The surface this antibody covers on its target, the Ragulator complex protein LAMTOR2 homolog from Caenorhabditis elegans, centers on a loop and the helix that follows it, bordered by strand residues and a stretch near the N-terminus. The binder is an Fv, a pair of heavy and light variable domains.

Target sequence: MLKQKALVDVLGQVNTSGVDGSWLFNKEGLLLAYVGSEQKAVASNVSSALIASVWAALERRANDLKETILVLENGVIGCTLVARTMLLAVKADKSADLGMVRAKLHTLAAYLEQPILSISHDLG

Starting design: VH: QVQLVQSGAEVKKPGASVKVSCKASGYTFTDFSIHWVRQAPGQGLEWMGRIATYSGYTKYAPRLQDRVTMTRDTSTSTVYMELSSLRSEDTAVYYCARHDYYGIAYWGQGTTVTVSS VL: DVVMTQSPLSLPVTLGQPASISCKSSQSLLDNDGINLLNWFQQRPGQSPRRLIYEASNRDSGVPDRFSGSGSGTDFTLKISRVEAEDVGVYYCMQDRYTPFTFGQGTRLEIK

Predicted structure:
């Protein structure tokens, strides 16, 4: 059973080694959980709505979009699909390694896959 | 397999500079940082710094930050460490080491740098 | 800088007997996520260091199960349940919570 507090705690586990924000949101950009620097990391630079819009644009051109990396002037955002319905994104500064960002995304997405699927199945 | 192959041994005089290379293979070079660690004869290990190979971002140990420069060339998958104003106490084996998920993991074979007058 | 203190610095052991190495840090290595950022390395004579343990207690791939790490905060231990001839070398703890990363002085393990 995945509760809001547990979800926030799990998301917080990736905020190391140059990673300073993580989001879980639906494909429409509706935020389910966020952990990171306060208002500026979420509000001023990139939002879940913006990431979701980029994902939707890329998904229209790909048959099976699994991951995207958004290269920014001051860092990167990695984004991946979880349980076919949710997006998980991670923001990192320029000190972070792309392999670390990608690995953290994949590990966390794999961890969340069954809990999110189970909640959907139980409700469906 | 992950491999880090370093340049050969060097003999330098005090005041000179040395540039050691570390060529990486067996993985995507830009995915992981390279650290440099040295070991004086009969002594322990000293972390010198790291370079994030994607961005070129560097972090140096404060004791060395005014003399060390780390660079990378993504086209050749090679990292360089340059130490200037060499002193006899800089005589050591210099290792490059790749970060993995959890920290420093894969080490090069080491490069002996001898500083003598 | 975080000071890492190992004991003993010299450890003669009879083949087949257990060995234990202590590592103490001047600051807590437990991060905000409850992870101890403490590593153990083995350096065999004439070789580069090899990671044995990461995050205080996780054995690296290919490391025999006779090696185990434990501890939290500032006090850590590496244990070898049954020392073999190939275990001869110097063992280092290293913290990677704070830059500069720092190593213990090393513990030289020898067979009696």
């Amino acid at each position: 059973m995945l509760k809001q507090k547990a979800l926030v705690d799990v998301l917080g586990q990736v905020n190391t080694s140059g990673v300073d924000g993580s989001w879980l949101f639906n494909k429409e950009g509706l935020l389910l959980a966020y952990v990171g620097s306060e208002q500026k990391a979420v509000a001023s630079n990139v939002s879940s709505a913006l990431i979701a819009s980029v994902w939707a644009a890329l998904e229209r051109r790909a048959n099976d979009l699994k991951e995207t990396i958004l290269v920014l002037e001051n860092g990167v955002i990695g984004c991946t699909l979880v349980a076919r319905t949710m997006l998980l994104a991670v923001k990192a500064d320029k000190s972070a390694d792309l392999g670390m960002v990608r690995a953290k995304l994949h590990t966390l997405a794999a961890y969340l896959e069954q809990p999110i699927l189970s909640i959907s199945h139980d409700l469906g | 397999q992950v491999q880090l192959v370093q340049s050969g041994a060097e003999v330098k005089k005090p005041g000179a500079s040395v540039k050691v290379s570390c060529k990486a293979s067996g993985y995507t070079f830009t995915d992981f940082s390279i650290h440099w660690v040295r070991q004086a004869p009969g002594q322990g290990l000293e972390w010198m710094g790291r370079i994030a190979t994607y961005s070129g971002y560097t972090k140096y140990a404060p004791r060395l930050q005014d003399r060390v420069t780390m660079t990378r060339d993504t086209s050749t998958s090679t990292v360089y460490m340059e130490l200037s104003s060499l002193r006899s106490e800089d005589t050591a084996v210099y290792y490059c080491a790749r970060h993995d998920y959890y920290g420093i993991a894969y080490w090069g074979q080491g490069t002996t740098v001898t500083v003598s007058s | 800088d975080v000071v890492m203190t190992q004991s003993p610095l010299s450890l003669p052991v009879t083949l087949g007997q257990p060995a234990s190495i202590s590592c103490k840090s001047s600051q807590s290595l437990l991060d905000n996520d409850g992870i101890n950022l403490l590593n153990w390395f083995q350096q065999r004579p004439g070789q580069s260091p090899r990671r044995l343990i990461y995050e205080a207690s996780n054995r690296d791939s290919g490391v025999p199960d006779r090696f185990s790490g434990s501890g939290s905060g500032t006090d850590f231990t590496l244990k070898i349940s049954r020392v073999e001839a190939e275990d001869v070398g110097v063992y280092y703890c290293m913290q990677d919570r704070y830059t500069p990363f720092t190593f213990g002085q090393g513990t030289r393990l020898e067979i009696k």

Numbering runs sequentially along each chain, not by an antibody scheme, and residues marked heavy or light belong to the binder. The target's loop carries Lys94, Ser95 and Asp97, and its helix carries Leu98, Gly99, Met100, Arg102 and Ala103. Every structure and every effect on binding here is a computational prediction, not a measurement. Each trial makes one substitution in the baseline, the best design so far.

How does changing heavy arginine 50 to glutamine affect the binder?

Prediction: It probably underperforms the baseline. Heavy Arg50, in CDR-H2, hydrogen-bonds to the backbone of target Ser95. With glutamine, the binder cannot be placed confidently on the target. Glutamine can also donate hydrogen bonds, but it is shorter and uncharged, so it may fail to reach that backbone.

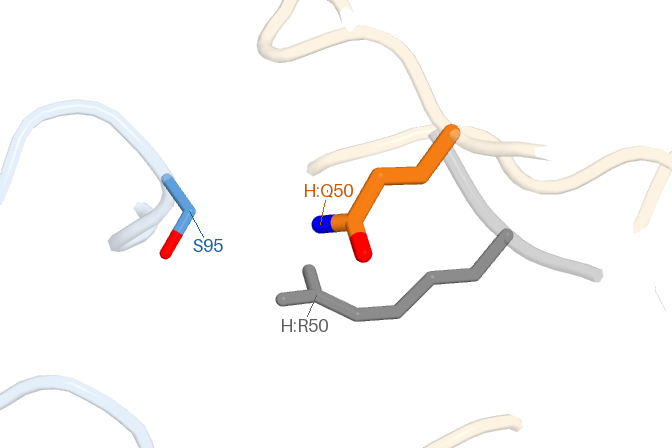
Heavy arginine 50 (gray) to glutamine (orange), with target Ser95 (blue). Dashes in these pictures mark polar contacts in a single prediction; the text counts only contacts that most of the models share.

Does the variant with heavy aspartate 31 changed to arginine gain or lose affinity?

Prediction: It is expected to lose affinity. Heavy Asp31, in CDR-H1, forms a salt bridge with target Arg102 and rests against target Gly99, their backbones hydrogen-bonded. The variant has no reliable bound arrangement. Reversing the charge plausibly turns attraction to Arg102 into repulsion.

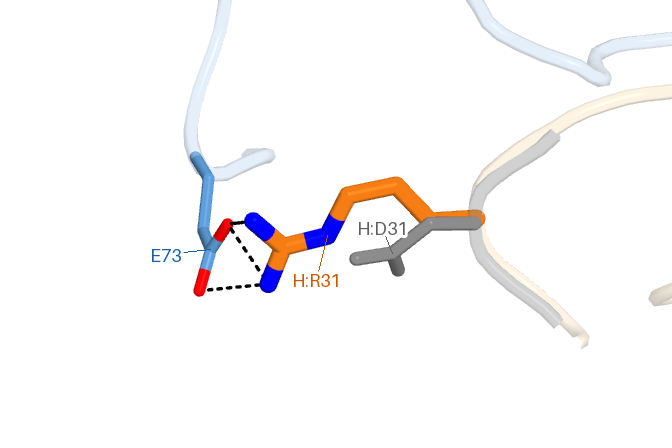
Heavy aspartate 31 to arginine, with target Glu73 and the old binder laid onto the new pose.

With heavy serine 55 changed to glutamine, is binding tightened or loosened?

Prediction: Loosened, as modelled. Heavy Ser55, in CDR-H2, lies against target Lys94 and hydrogen-bonds to its backbone. After the substitution, the docking is uncertain. A small hydroxyl suits close approach to a backbone, and the longer amide may not fit the same space.

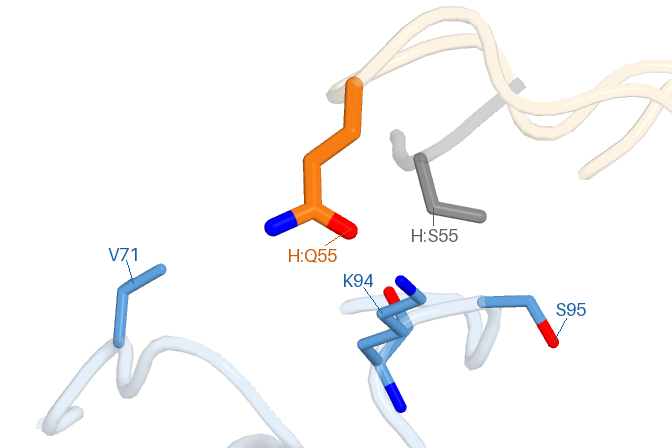
Heavy serine 55 to glutamine, with target Val71, Lys94 and Ser95.

Is heavy arginine 50 to threonine an upgrade over the baseline?

Prediction: No, it is a computed downgrade. The hydrogen bond to target Ser95 gives way to a complex too uncertain to read. Threonine is shorter even than glutamine, and both results suggest that this position needs arginine's reach, its charge, or both.

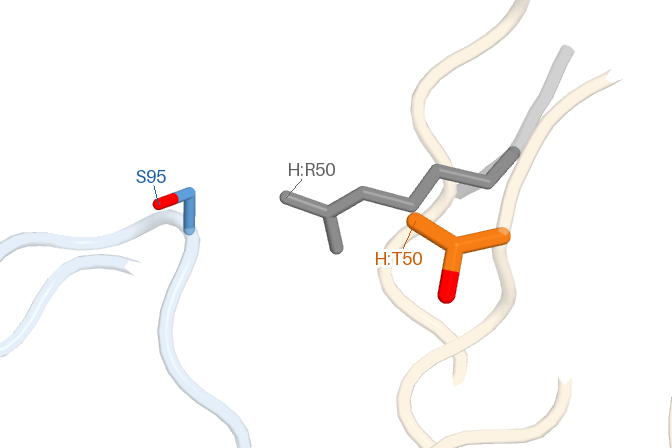
Heavy arginine 50 to threonine, with target Ser95.

Where does changing heavy tyrosine 101 to asparagine leave the design relative to the baseline?

Prediction: Behind it in expected binding. Heavy Tyr101, in CDR-H3, leans on Ala103 of the target helix, whereas the variant finds no convincing placement. A broad ring can cover alanine's methyl group, and a small polar amide probably cannot replace that surface.

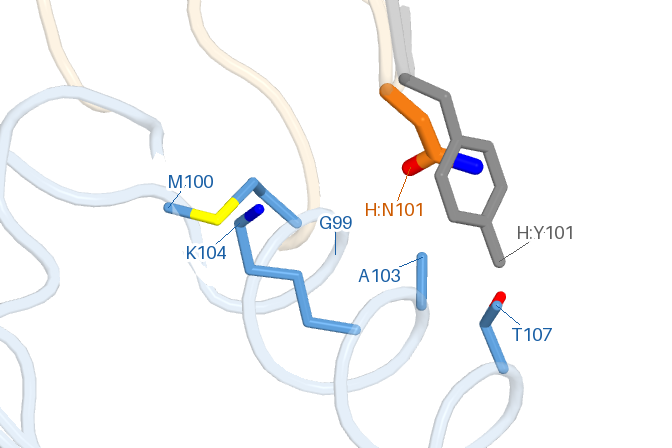
Heavy tyrosine 101 to asparagine, with target Gly99, Met100, Ala103, Lys104 and Thr107.

If heavy aspartate 31 changes to asparagine, is the complex more or less stable?

Prediction: Less stable, as computed. Asparagine keeps nearly the shape of aspartate but lacks the charge for the salt bridge to target Arg102, and the binder's position becomes doubtful. So close a substitution points to the negative charge itself as important.

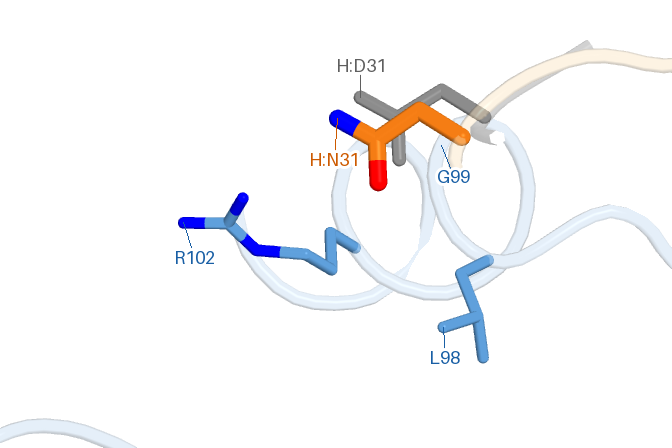
Heavy aspartate 31 to asparagine, with target Leu98, Gly99 and Arg102.

What does heavy aspartate 31 to leucine do to the binder's performance?

Prediction: It probably falls below the baseline. Leucine could in principle lie against target Gly99 as aspartate does, but it offers target Arg102 no charged partner. No dependable pose emerges, which suggests that hydrophobic bulk does not make up for the salt bridge.

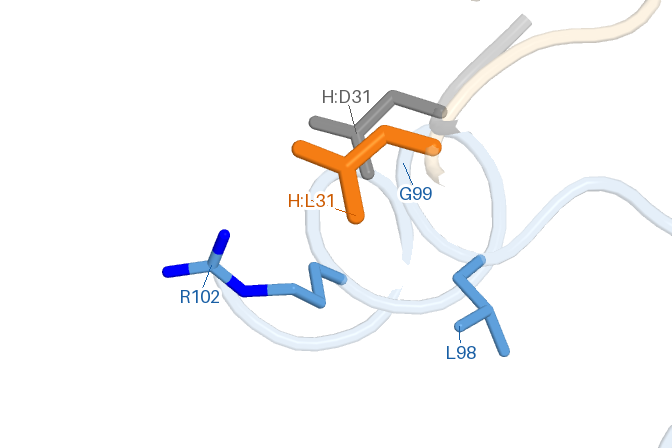
Heavy aspartate 31 to leucine, with target Leu98, Gly99 and Arg102.

Is affinity gained or lost on changing heavy serine 55 to aspartate?

Prediction: Modelled affinity drops. Serine's contact with target Lys94 is replaced by an unsettled interface. An acid beside a lysine may look attractive, but serine's hydrogen bond goes to the backbone, and aspartate normally cannot donate one. Together with glutamine, this suggests a spot suited to a small hydroxyl.

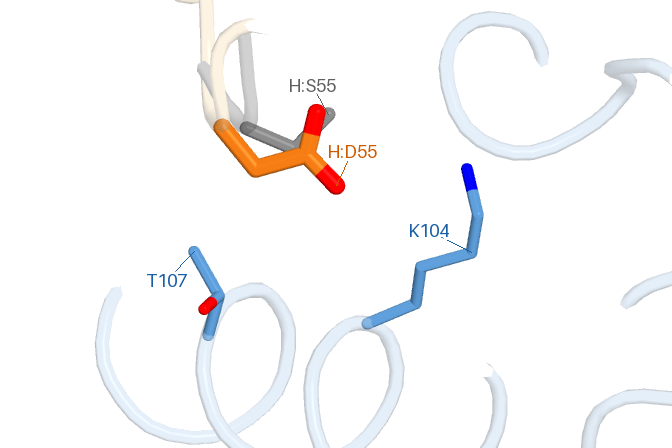
Heavy serine 55 to aspartate, with target Lys104 and Thr107 and the old binder laid onto the new pose.

Does heavy aspartate 31 to valine tighten or loosen binding?

Prediction: It is expected to loosen it. Aspartate engages target Gly99 and Arg102, while the valine variant gives no trustworthy contacts to inspect. Like arginine, asparagine and leucine, valine lacks a negative charge, the simplest shared explanation. The starting design remains the baseline.

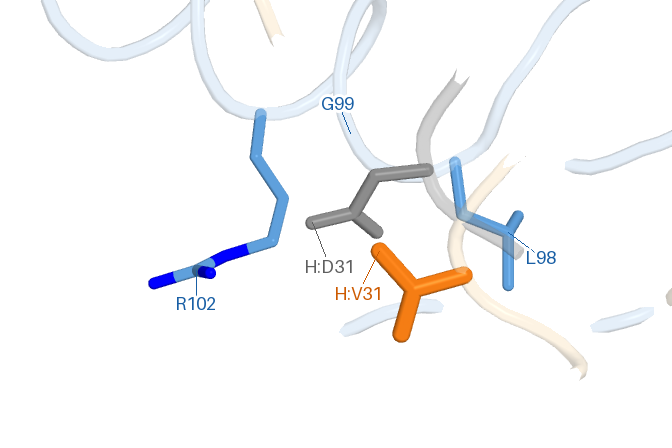
Heavy aspartate 31 to valine, with target Leu98, Gly99 and Arg102.

Does light aspartate 33 to histidine count as an upgrade for binding?

Prediction: Yes, it is a predicted upgrade. Light Asp33, in CDR-L1, only grazes target Gln13 and Thr16. Histidine hydrogen-bonds to the backbone of target Gly12 and Asn15 and settles against Thr16. Its ring offers a hydrogen-bond donor and a flat face, which probably suit this polar edge better than a carboxylate does. Light His33 joins the baseline.

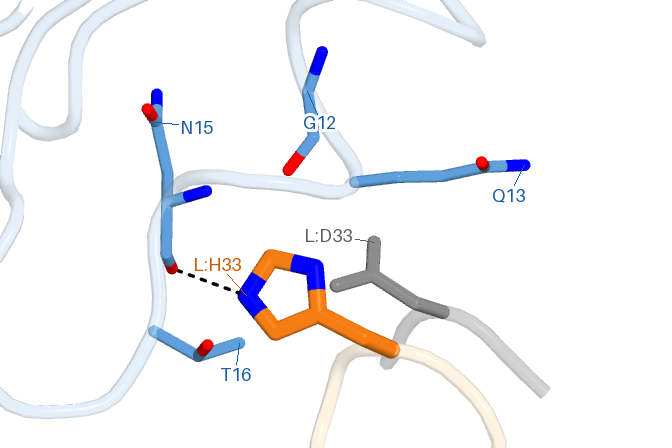
Light aspartate 33 to histidine, with target Gly12, Gln13, Asn15 and Thr16.

Where does heavy histidine 99 to asparagine stand against this baseline?

Prediction: About level in computed binding. Heavy His99, in CDR-H3, merely brushes target Asp97 and Met100. Asparagine gains a hydrogen bond to Asp97, but heavy Phe32 loses its contact with target Gly99. The gain and loss may cancel, and the baseline keeps heavy His99.

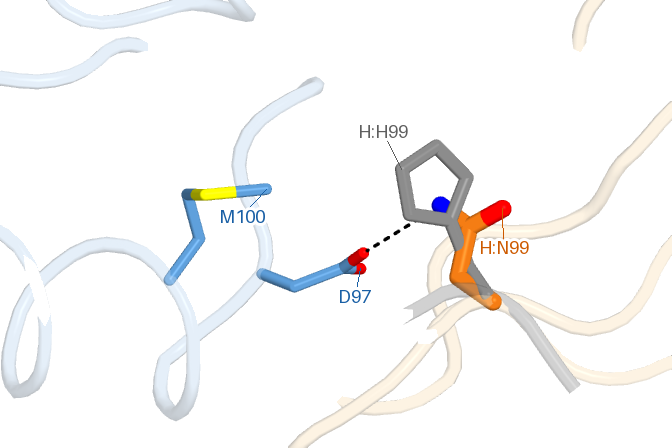
Heavy histidine 99 to asparagine, with target Asp97 and Met100.

Does heavy phenylalanine 32 to tryptophan make the complex more or less stable?

Prediction: Far more stable, as modelled. Heavy Phe32, in CDR-H1, sits against target Gly99, and tryptophan extends that contact to target Asp97 and Met100. Glycine has no side chain, so a flat ring can come close to the helix here. The larger indole probably covers this patch more completely. Heavy Trp32 is carried forward with light His33.

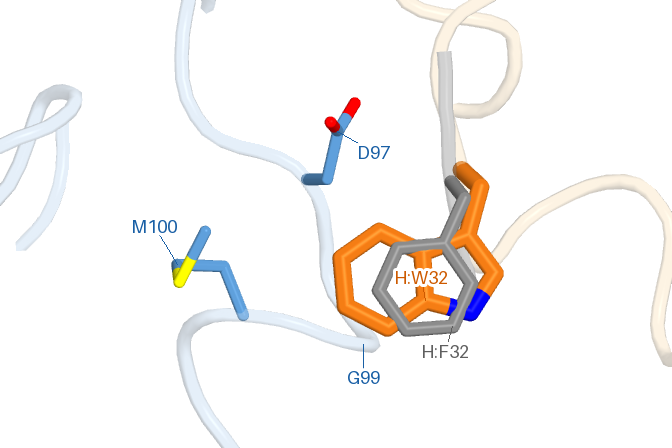
Heavy phenylalanine 32 to tryptophan, with target Asp97, Gly99 and Met100.

How does the binder fare with light phenylalanine 101 changed to tyrosine?

Prediction: It probably matches the baseline. Neither ring at this CDR-L3 position touches the target consistently, so the added hydroxyl has no evident partner there. Heavy Trp32 loses its contact with target Asp97, apparently at little cost. Light Phe101 stays.

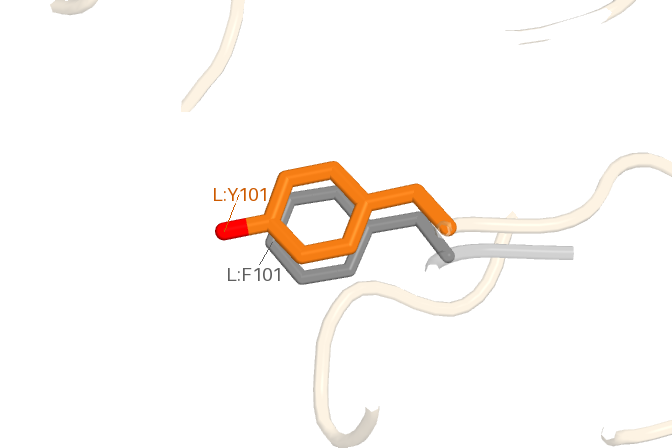
Light phenylalanine 101 to tyrosine, with no target residue close enough to draw.

Does changing light histidine 33 to asparagine gain or lose affinity?

Prediction: It gains slightly in predicted affinity. In the current baseline, light His33 rests on target Gln13 and Thr16 without its earlier hydrogen bonds. Asparagine lies against Gln13 and hydrogen-bonds to its backbone. That bond may just outweigh the lost contact with Thr16, and light Asn33 is kept.

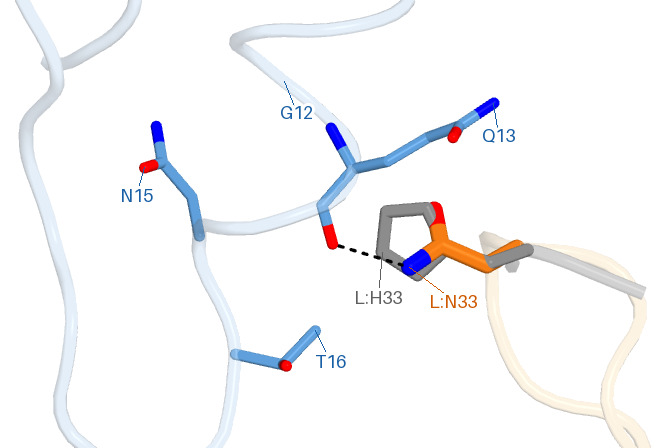
Light histidine 33 to asparagine, with target Gly12, Gln13, Asn15 and Thr16.

The best design overall combines heavy phenylalanine 32 to tryptophan with light aspartate 33 to asparagine. It is predicted to be far better than the start, and its interface is modelled with confidence.

Final design: VH: QVQLVQSGAEVKKPGASVKVSCKASGYTFTDWSIHWVRQAPGQGLEWMGRIATYSGYTKYAPRLQDRVTMTRDTSTSTVYMELSSLRSEDTAVYYCARHDYYGIAYWGQGTTVTVSS VL: DVVMTQSPLSLPVTLGQPASISCKSSQSLLDNNGINLLNWFQQRPGQSPRRLIYEASNRDSGVPDRFSGSGSGTDFTLKISRVEAEDVGVYYCMQDRYTPFTFGQGTRLEIK

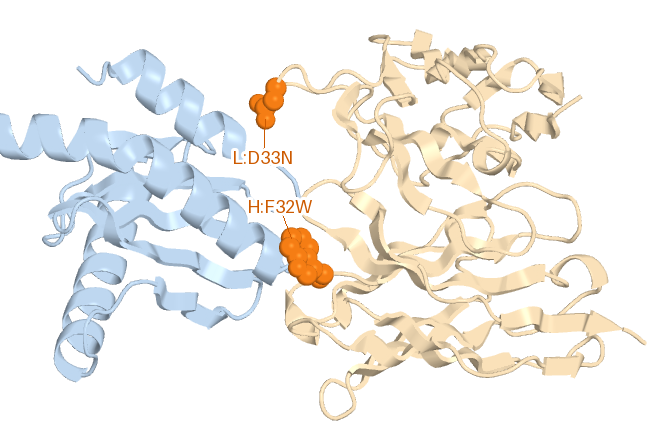
The whole final complex, with the target pale blue, the binder pale orange, and the changed side chains, heavy Trp32 and light Asn33, as orange spheres.

Against this target, the predictions favor an interface carried mainly by the heavy chain. Along the helix, they favor a negative charge at heavy 31 facing target Arg102, and broad aromatic side chains nearby: heavy Trp32 over target Asp97, Gly99 and Met100, and heavy Tyr101 against target Met100 and Ala103.

Toward the target's backbone, they favor hydrogen-bonding groups of suitable length: long heavy Arg50 for Ser95, small heavy Ser55 for Lys94, and neutral light Asn33 for Gln13. Heavy Ser33 bonds to target Asp97, heavy Tyr54 covers target Leu98, and heavy Tyr57 covers target Lys94 and Ser95, though no trial tests alternatives to these.

The substitutions tried at heavy 99 and light 101 offer no computed advantage. The predictions argue against removing or reversing the charge at heavy 31, shortening heavy 50, enlarging or charging heavy 55, trading the ring at heavy 101 for a small amide, and leaving aspartate at light 33.